# Reading mutations in a minibinder for a Roadblock/LAMTOR2 domain

The target is a Roadblock/LAMTOR2 domain-containing protein from bdelloid rotifers, possibly just one domain of it: MTLPQLFAHIDGIEAVLVLDKDGTPILKLPTAEIVDQLDLQTIIPSAQTLQDQSQRTNLKKLKTIVTYWSARQIITYNVPPLVFIIAADTTVNTGALLNLYTDFQTIATENFTNKS

The starting binder has 94 residues: SRRRLRFRPPRFRPRGGPRKLRFRYLLVKLGGRPVEVEVEYLITSEDPFDEEDVERLADEVFDVFIREIARKYGVSEEDVYEDLEEVEYYFEED

Co-folded model of the target and the binder:
Amino acid sequence: MTLPQLFAHIDGIEAVLVLDKDGTPILKLPTAEIVDQLDLQTIIPSAQTLQDQSQRTNLKKLKTIVTYWSARQIITYNVPPLVFIIAADTTVNTGALLNLYTDFQTIATENFTNKS
Amino acid sequence: SRRRLRFRPPRFRPRGGPRKLRFRYLLVKLGGRPVEVEVEYLITSEDPFDEEDVERLADEVFDVFIREIARKYGVSEEDVYEDLEEVEYYFEED
């Protein structure tokens, strides 16, 4: 499943953001304007701080971080070398969103493996 | 007087330890103004968390919460810290 297909297939997903290892956005769905309006980029530094500190403090490797706000949930998926971030409304089942982790692993592997 | 709450895990532990932790924060006042802000963090790991992991993670999530609220509402981190009313966490089973 591709990211555009995933976005179209699950009702209630509002945005998808993909970051590289340096925290640089490499994909914004549906558009950069919508992603920026949802303020996902200002949440990213906090999620990266938790992930970076897990390496420095011998915390377990964190897999996902879900933040529930009143209007939406934000899910950050740690899939090195990439970070995937989904914004979805609160009616979407979190467990179904968490199950996307394996799809993101596949996407990351294919993109990483297909480059020389 | 206000105090920074330190999280402690429940005494009961799931078999093999938890892989999911939930932290919940409630603010009813911020910078002298009434608010109603509830934020929850659900954090997952491939390996079970032990007690040291939970303690360290609780401190880190707390700092992230303070920073994000201060940024979102345009107030200082000190104001968020002093106005925090309720903090809890618990294990969540698979």

The site combines a target strand (Lys63 to Tyr68), a helix (Thr42 to Thr57), the loop between them, and nearby Asp39 and Trp69. The binder's second strand pairs with the target strand, while its first helix lies against the target helix.

All structures and binding effects here are computed, not measured, and may be mistaken. Each design mutates the template, the best binder so far; mutations always refer to binder residues.

## Design 1

What do T44Y, V61L and R71M do to the starting binder?

The modelled interface deteriorates. The binder's Tyr44 keeps its backbone pairing and reaches target Leu98, but loses threonine's additional hydrogen bonding to target Thr64. Met71 cannot keep arginine's salt bridge with target Asp39, and Leu61 finds no lasting partner. The lost polar bonds may explain the decline.

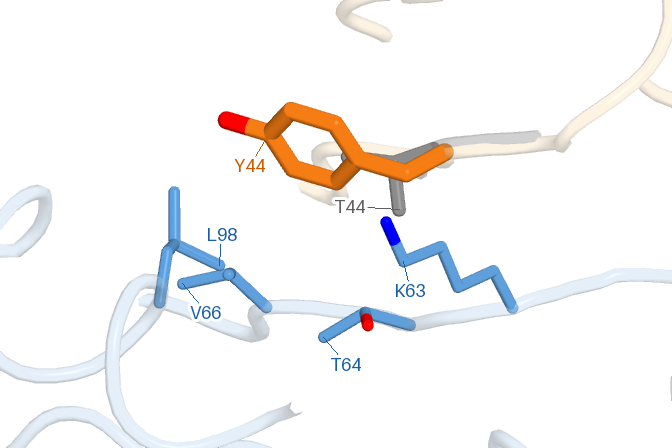
T44Y near target Lys63, Thr64, Val66 and Leu98, with the old side chain gray, the new one orange and target residues blue. In every panel, a dashed line is a polar contact in that particular model; the text goes by what most predictions agree on, which may be fewer bonds.

## Design 2

How does a design with R56P, L57A and V61F fare?

It scores below the template. The binder's Arg56 hydrogen-bonds to the backbone of target Thr57 and rests against Leu59; proline does neither and tends to disrupt helices. Binder Ala57 touches target Leu59, and Phe61 reaches target Thr49, Gln53 and Ile65, apparently without making up the loss.

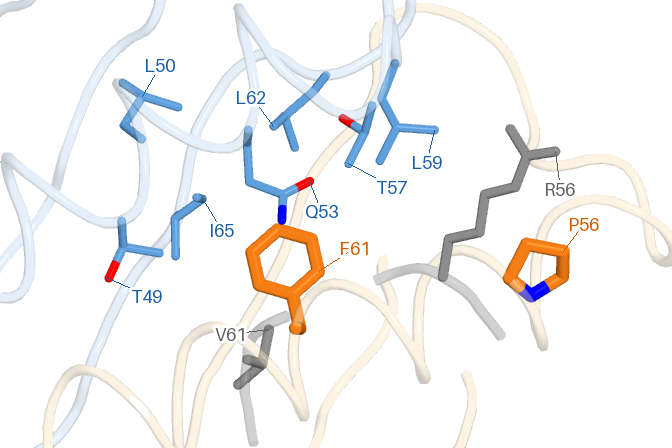
V61F and R56P with target Thr49, Leu50, Gln53, Thr57, Leu59, Leu62 and Ile65.

## Design 3

What follows from pairing Y41H with E68I?

The pair is predicted to be deleterious. On the binder strand, His41 adds a hydrogen bond to target Thr67. On the helix, Ile68 gives up glutamate's hydrogen bond to target Ser46 but reaches Trp69. These trades do not reveal which mutation is responsible.

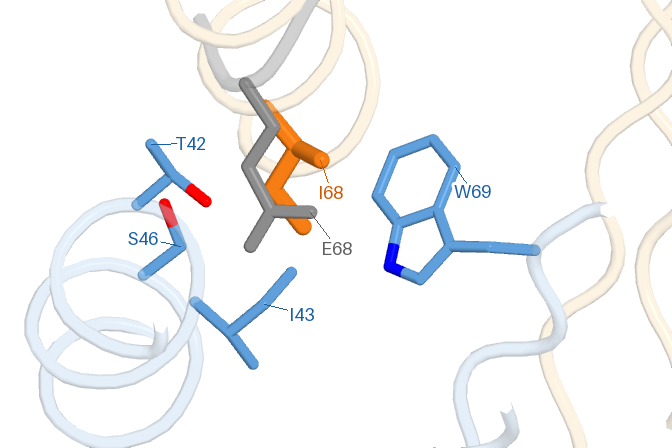
E68I beside target Thr42, Ile43, Ser46 and Trp69.

## Design 4

How do the strand mutations E40W and S45W compare with the template?

They score below it. Binder Trp40 meets target Tyr68 just as glutamate does. Trp45 replaces serine's hydrogen bond to the backbone of target Lys61 with contacts along that loop, while binder Ile43 and Phe49 lose target Leu62. The bulky ring may be crowding out its neighbours.

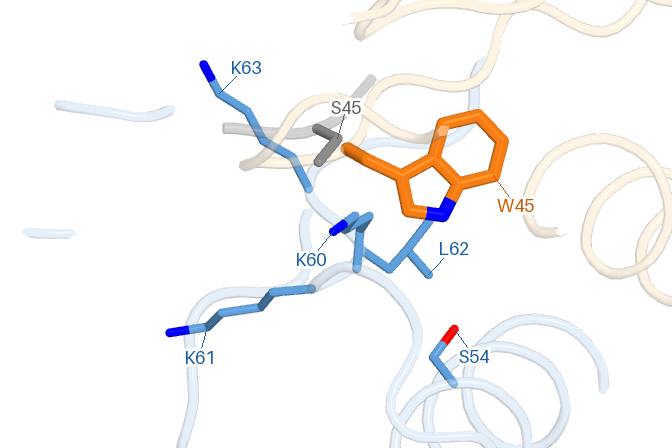
S45W with target Ser54, Lys60, Lys61, Leu62 and Lys63.

## Design 5

What is the effect of F49Q with E60S?

The modelled interface deteriorates sharply. The binder's loop residue Phe49 lies against target Lys60 and Leu62, and polar glutamine holds neither. Binder Ser60 still touches target Gln53 but lacks glutamate's hydrogen bond. Either loss could contribute.

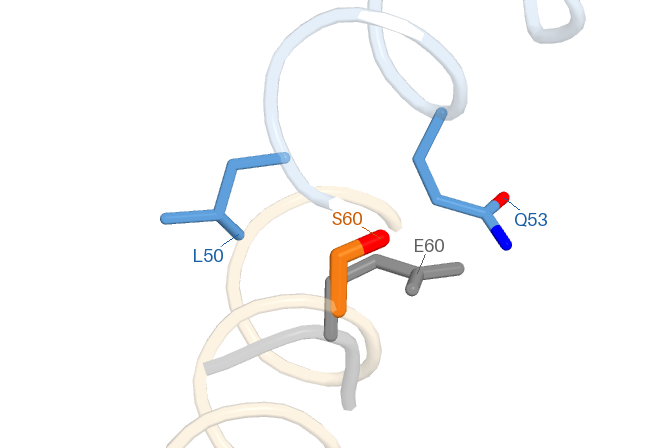
E60S near target Leu50 and Gln53.

## Design 6

Where do L42F, D53N and L57M leave the design?

It scores far below the template. Binder Phe42 keeps target Val66 and adds Leu98, while Met57 settles against target Leu59 and Leu62. Binder Asn53 loses aspartate's charge and its contact with target Lys60. The contacts do not readily explain so large a drop.

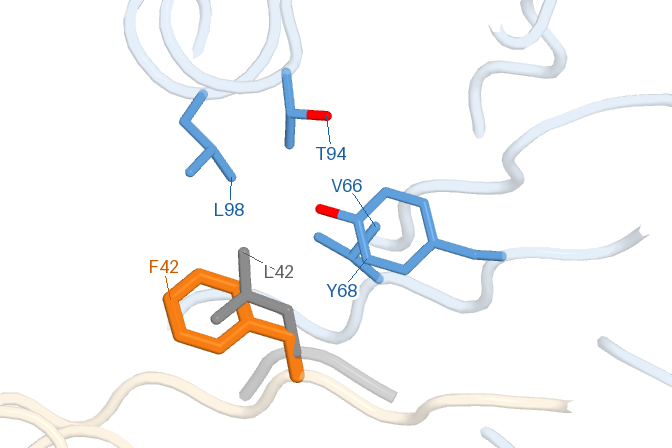
L42F with target Val66, Tyr68, Thr94 and Leu98.

## Design 7

What happens with I43S and F49L?

They are predicted to be strongly deleterious, and the binder can no longer be placed reliably. In the template, binder Ile43 and Phe49 both touch target Leu62. Shrinking both plausibly strips away a hydrophobic anchor, though the new contacts are unknown.

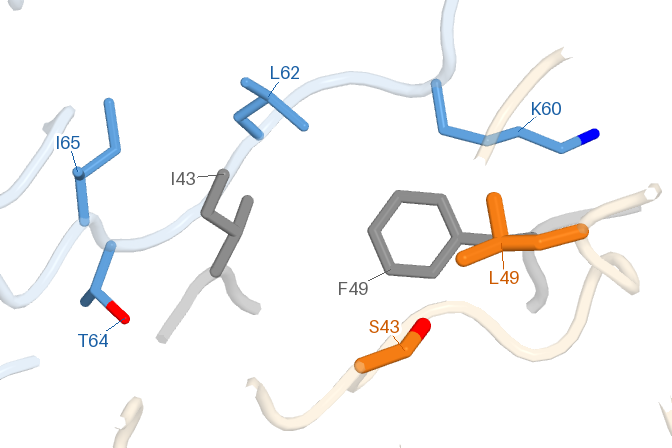
I43S and F49L laid onto the template's pose, with target Lys60, Leu62, Thr64 and Ile65.

## Design 8

How does the combination F49S, R56E and E68M score?

It scores far below the template. Binder Ser49 leaves target Lys60 and Leu62 and only grazes Leu59. Glu56 loses arginine's hydrogen bond to target Thr57, and Met68 exchanges target Ser46 for Trp69. Blame cannot be assigned, but another replacement of binder Phe49 accompanies a large decline.

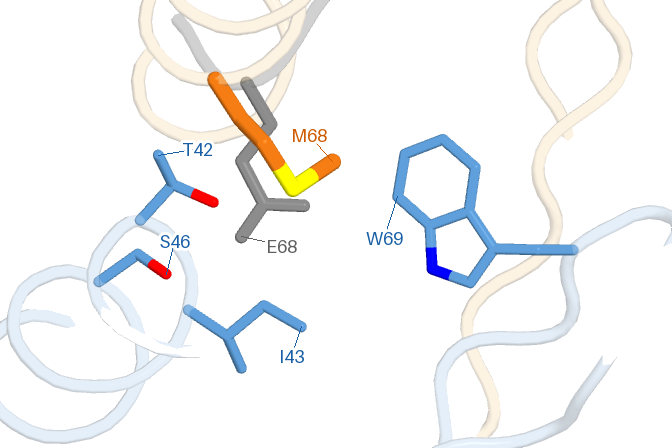
E68M beside target Thr42, Ile43, Ser46 and Trp69.

## Design 9

What do E40Q, D47P and R67K do together?

They are predicted to be neutral, so the template stays. Binder Gln40 preserves the backbone pairing with target Tyr68, which needs no particular side-chain charge. Pro47 shifts the binder loop's contact from target Lys60 to Lys61, and Lys67 gives up only a marginal touch on target Thr49.

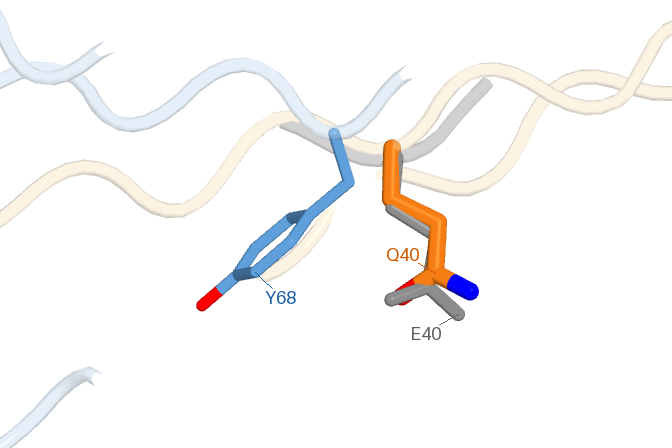
E40Q next to target Tyr68.

## Design 10

What comes of E40M with I43K?

The modelled interface deteriorates severely, leaving no trustworthy placement. Binder position 40, beside target Tyr68, has already accepted glutamine. Suspicion falls more on binder Lys43, which would put a charge where isoleucine meets hydrophobic target Leu62.

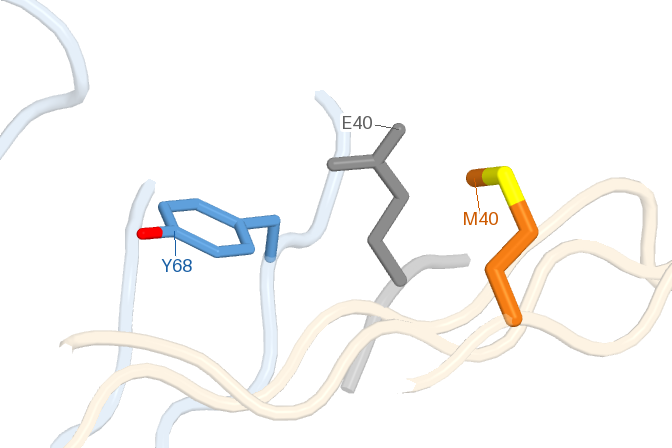
E40M laid onto the template's pose, beside target Tyr68.

## Design 11

How do E40Q, I43V and D53S affect the score?

The design scores about level with the template and does not replace it. Binder Gln40 again pairs with target Tyr68, and Val43 keeps a hydrophobic contact with target Leu62. Ser53 only brushes target Leu59 and Lys60, suggesting that the binder's Asp53 is dispensable here.

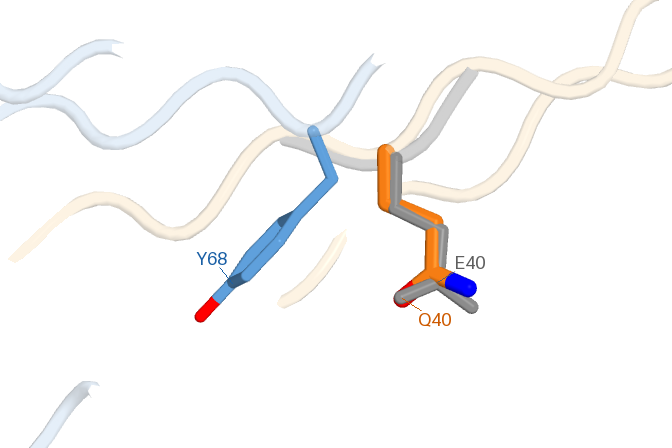
E40Q alongside target Tyr68.

## Design 12

What is the result of E40K, E60I and K72R?

The design scores above the template and replaces it. Binder Ile60 gives up glutamate's hydrogen bond to target Gln53 but stays against that residue and adds Leu50. Lys40 and Arg72 retain the contacts with target Tyr68 and Trp69, respectively. Covering hydrophobic target Leu50 is a plausible source of the gain, although no mutation is isolated.

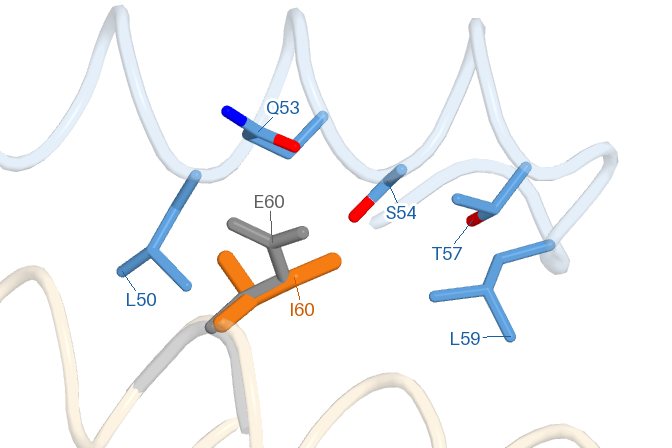
E60I with target Leu50, Gln53, Ser54, Thr57 and Leu59.

## Design 13

What do E68L and E82R do to Design 12?

The modelled interface improves, and this becomes the template. Binder Leu68 trades the hydrogen bond to target Ser46 for a fit among Thr42, Ile43, Ser46 and Trp69. Binder Arg72 now forms a salt bridge and a hydrogen bond with target Asp39, and binder Tyr41 reaches target Leu50. Position 82, in the binder's second helix, has no persistent target contact either way, so leucine is the likelier contributor.

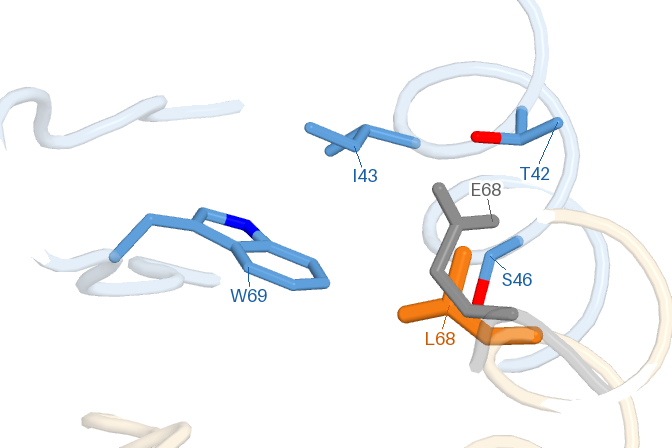
E68L among target Thr42, Ile43, Ser46 and Trp69.

## Design 14

How do Y25I and E38P fare on Design 13?

They are predicted to be deleterious. Binder position 25 stays away from the target. Pro38 turns a faint touch on target Trp69 into a firm contact, but binder Val39 and Ile69 lose that ring, and Arg72 loses its hydrogen bond to target Asp39. Proline may be rearranging this end of the interface.

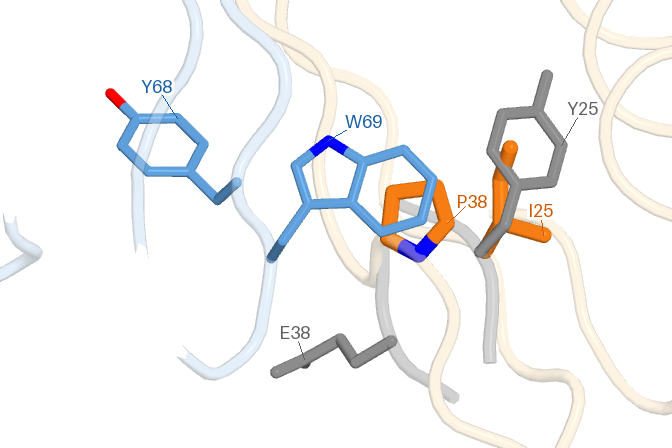
E38P and Y25I, with the old binder laid onto the new pose, and target Tyr68 and Trp69.

## Design 15

What difference do the loop mutations G17P and D47E make?

The score is essentially unchanged, and Design 13 stays. Binder position 17 remains off the interface, while Glu47 keeps both the negative charge and the contact with target Lys60. A few contacts shift elsewhere with little net effect.

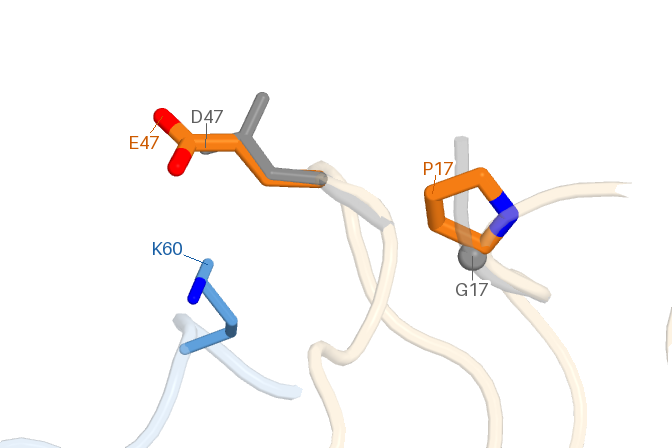
D47E and G17P, shown with target Lys60.

## Design 16

What happens when E38P, D47E and D79E are combined?

The design scores far below the template. Binder Pro38 meets target Thr67 and Trp69, and binder Val39 and Ile69 again lose that tryptophan. Glu47 keeps target Lys60, while position 79 stays clear of the target. Proline is the recurring suspect, but the contacts do not explain why this drop is steeper than Design 14's.

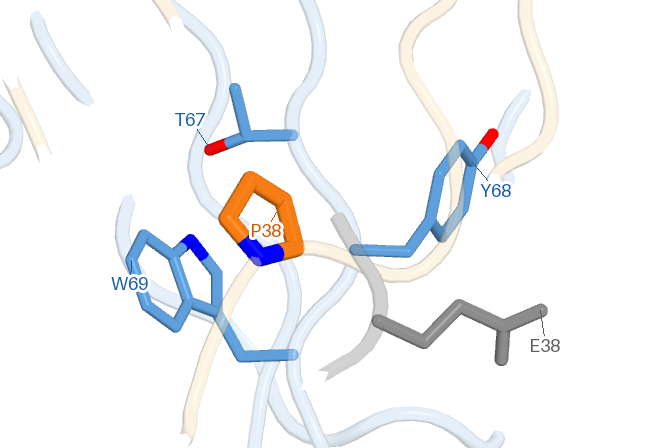
E38P, with the old binder laid onto the new pose, near target Thr67, Tyr68 and Trp69.

## Design 17

What is the outcome of T44L, I60Y and L68I?

The modelled interface deteriorates greatly. Binder Leu44, like tyrosine earlier, reaches target Leu98 but forfeits threonine's additional hydrogen bonding to target Thr64. Tyr60 exchanges target Leu50 for Thr49, and Ile68 loses target Ile43 and Ser46. Binder Tyr41, Ile43 and Val61 also leave target Leu50, suggesting that the hydrophobic centre has loosened.

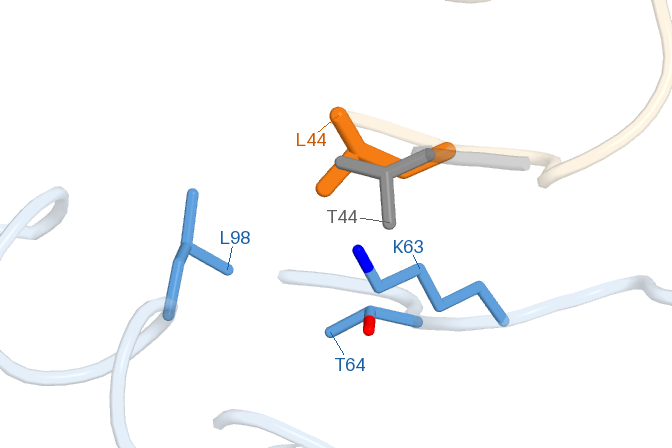
T44L with target Lys63, Thr64 and Leu98.

## What the predictions favor

The best binder is Design 13, which carries E40K, E60I, E68L, K72R and E82R. It scores above the start, and its interface is modelled with confidence: SRRRLRFRPPRFRPRGGPRKLRFRYLLVKLGGRPVEVEVKYLITSEDPFDEEDVERLADIVFDVFIRLIARRYGVSEEDVYRDLEEVEYYFEED

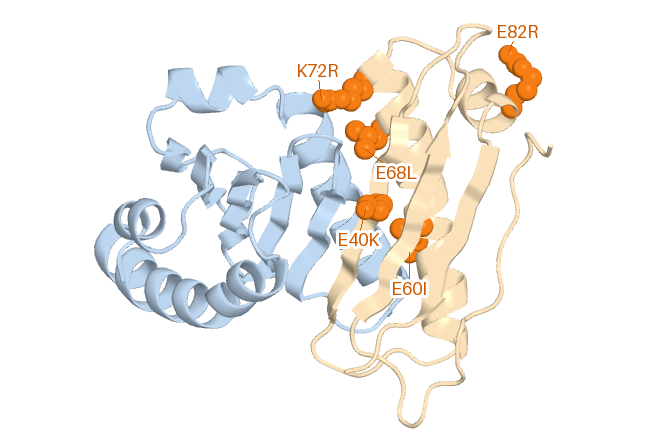
The final complex, with the target pale blue, the binder pale orange and side chains that differ from the start as orange spheres.

Because mutations are always tested in groups, preferences at single positions are inferences. Along the target strand, the predictions favor backbone pairing through binder positions 40, 42 and 44. Position 40 accepts glutamate, glutamine or lysine, whereas position 44 appears to need threonine's hydroxyl for target Thr64.

Around target Leu50 and Leu62, they favor hydrophobic binder residues: isoleucine or valine at 43, phenylalanine at 49 and isoleucine at 60. Near target Trp69, leucine at binder position 68 appears to fit better than isoleucine or methionine, with Val39 and Ile69 also against the ring. At the edges, binder Arg56 bonds to target Thr57, Arg72 pairs with target Asp39, and acidic residues lie near target Lys60.

The predictions argue against serine or lysine at binder position 43, replacing Phe49, proline at 38 or 56, and bulkier side chains at 42, 44 or 45. For this target, a new contact seems worthwhile mainly when the strand pairing and hydrophobic centre stay intact.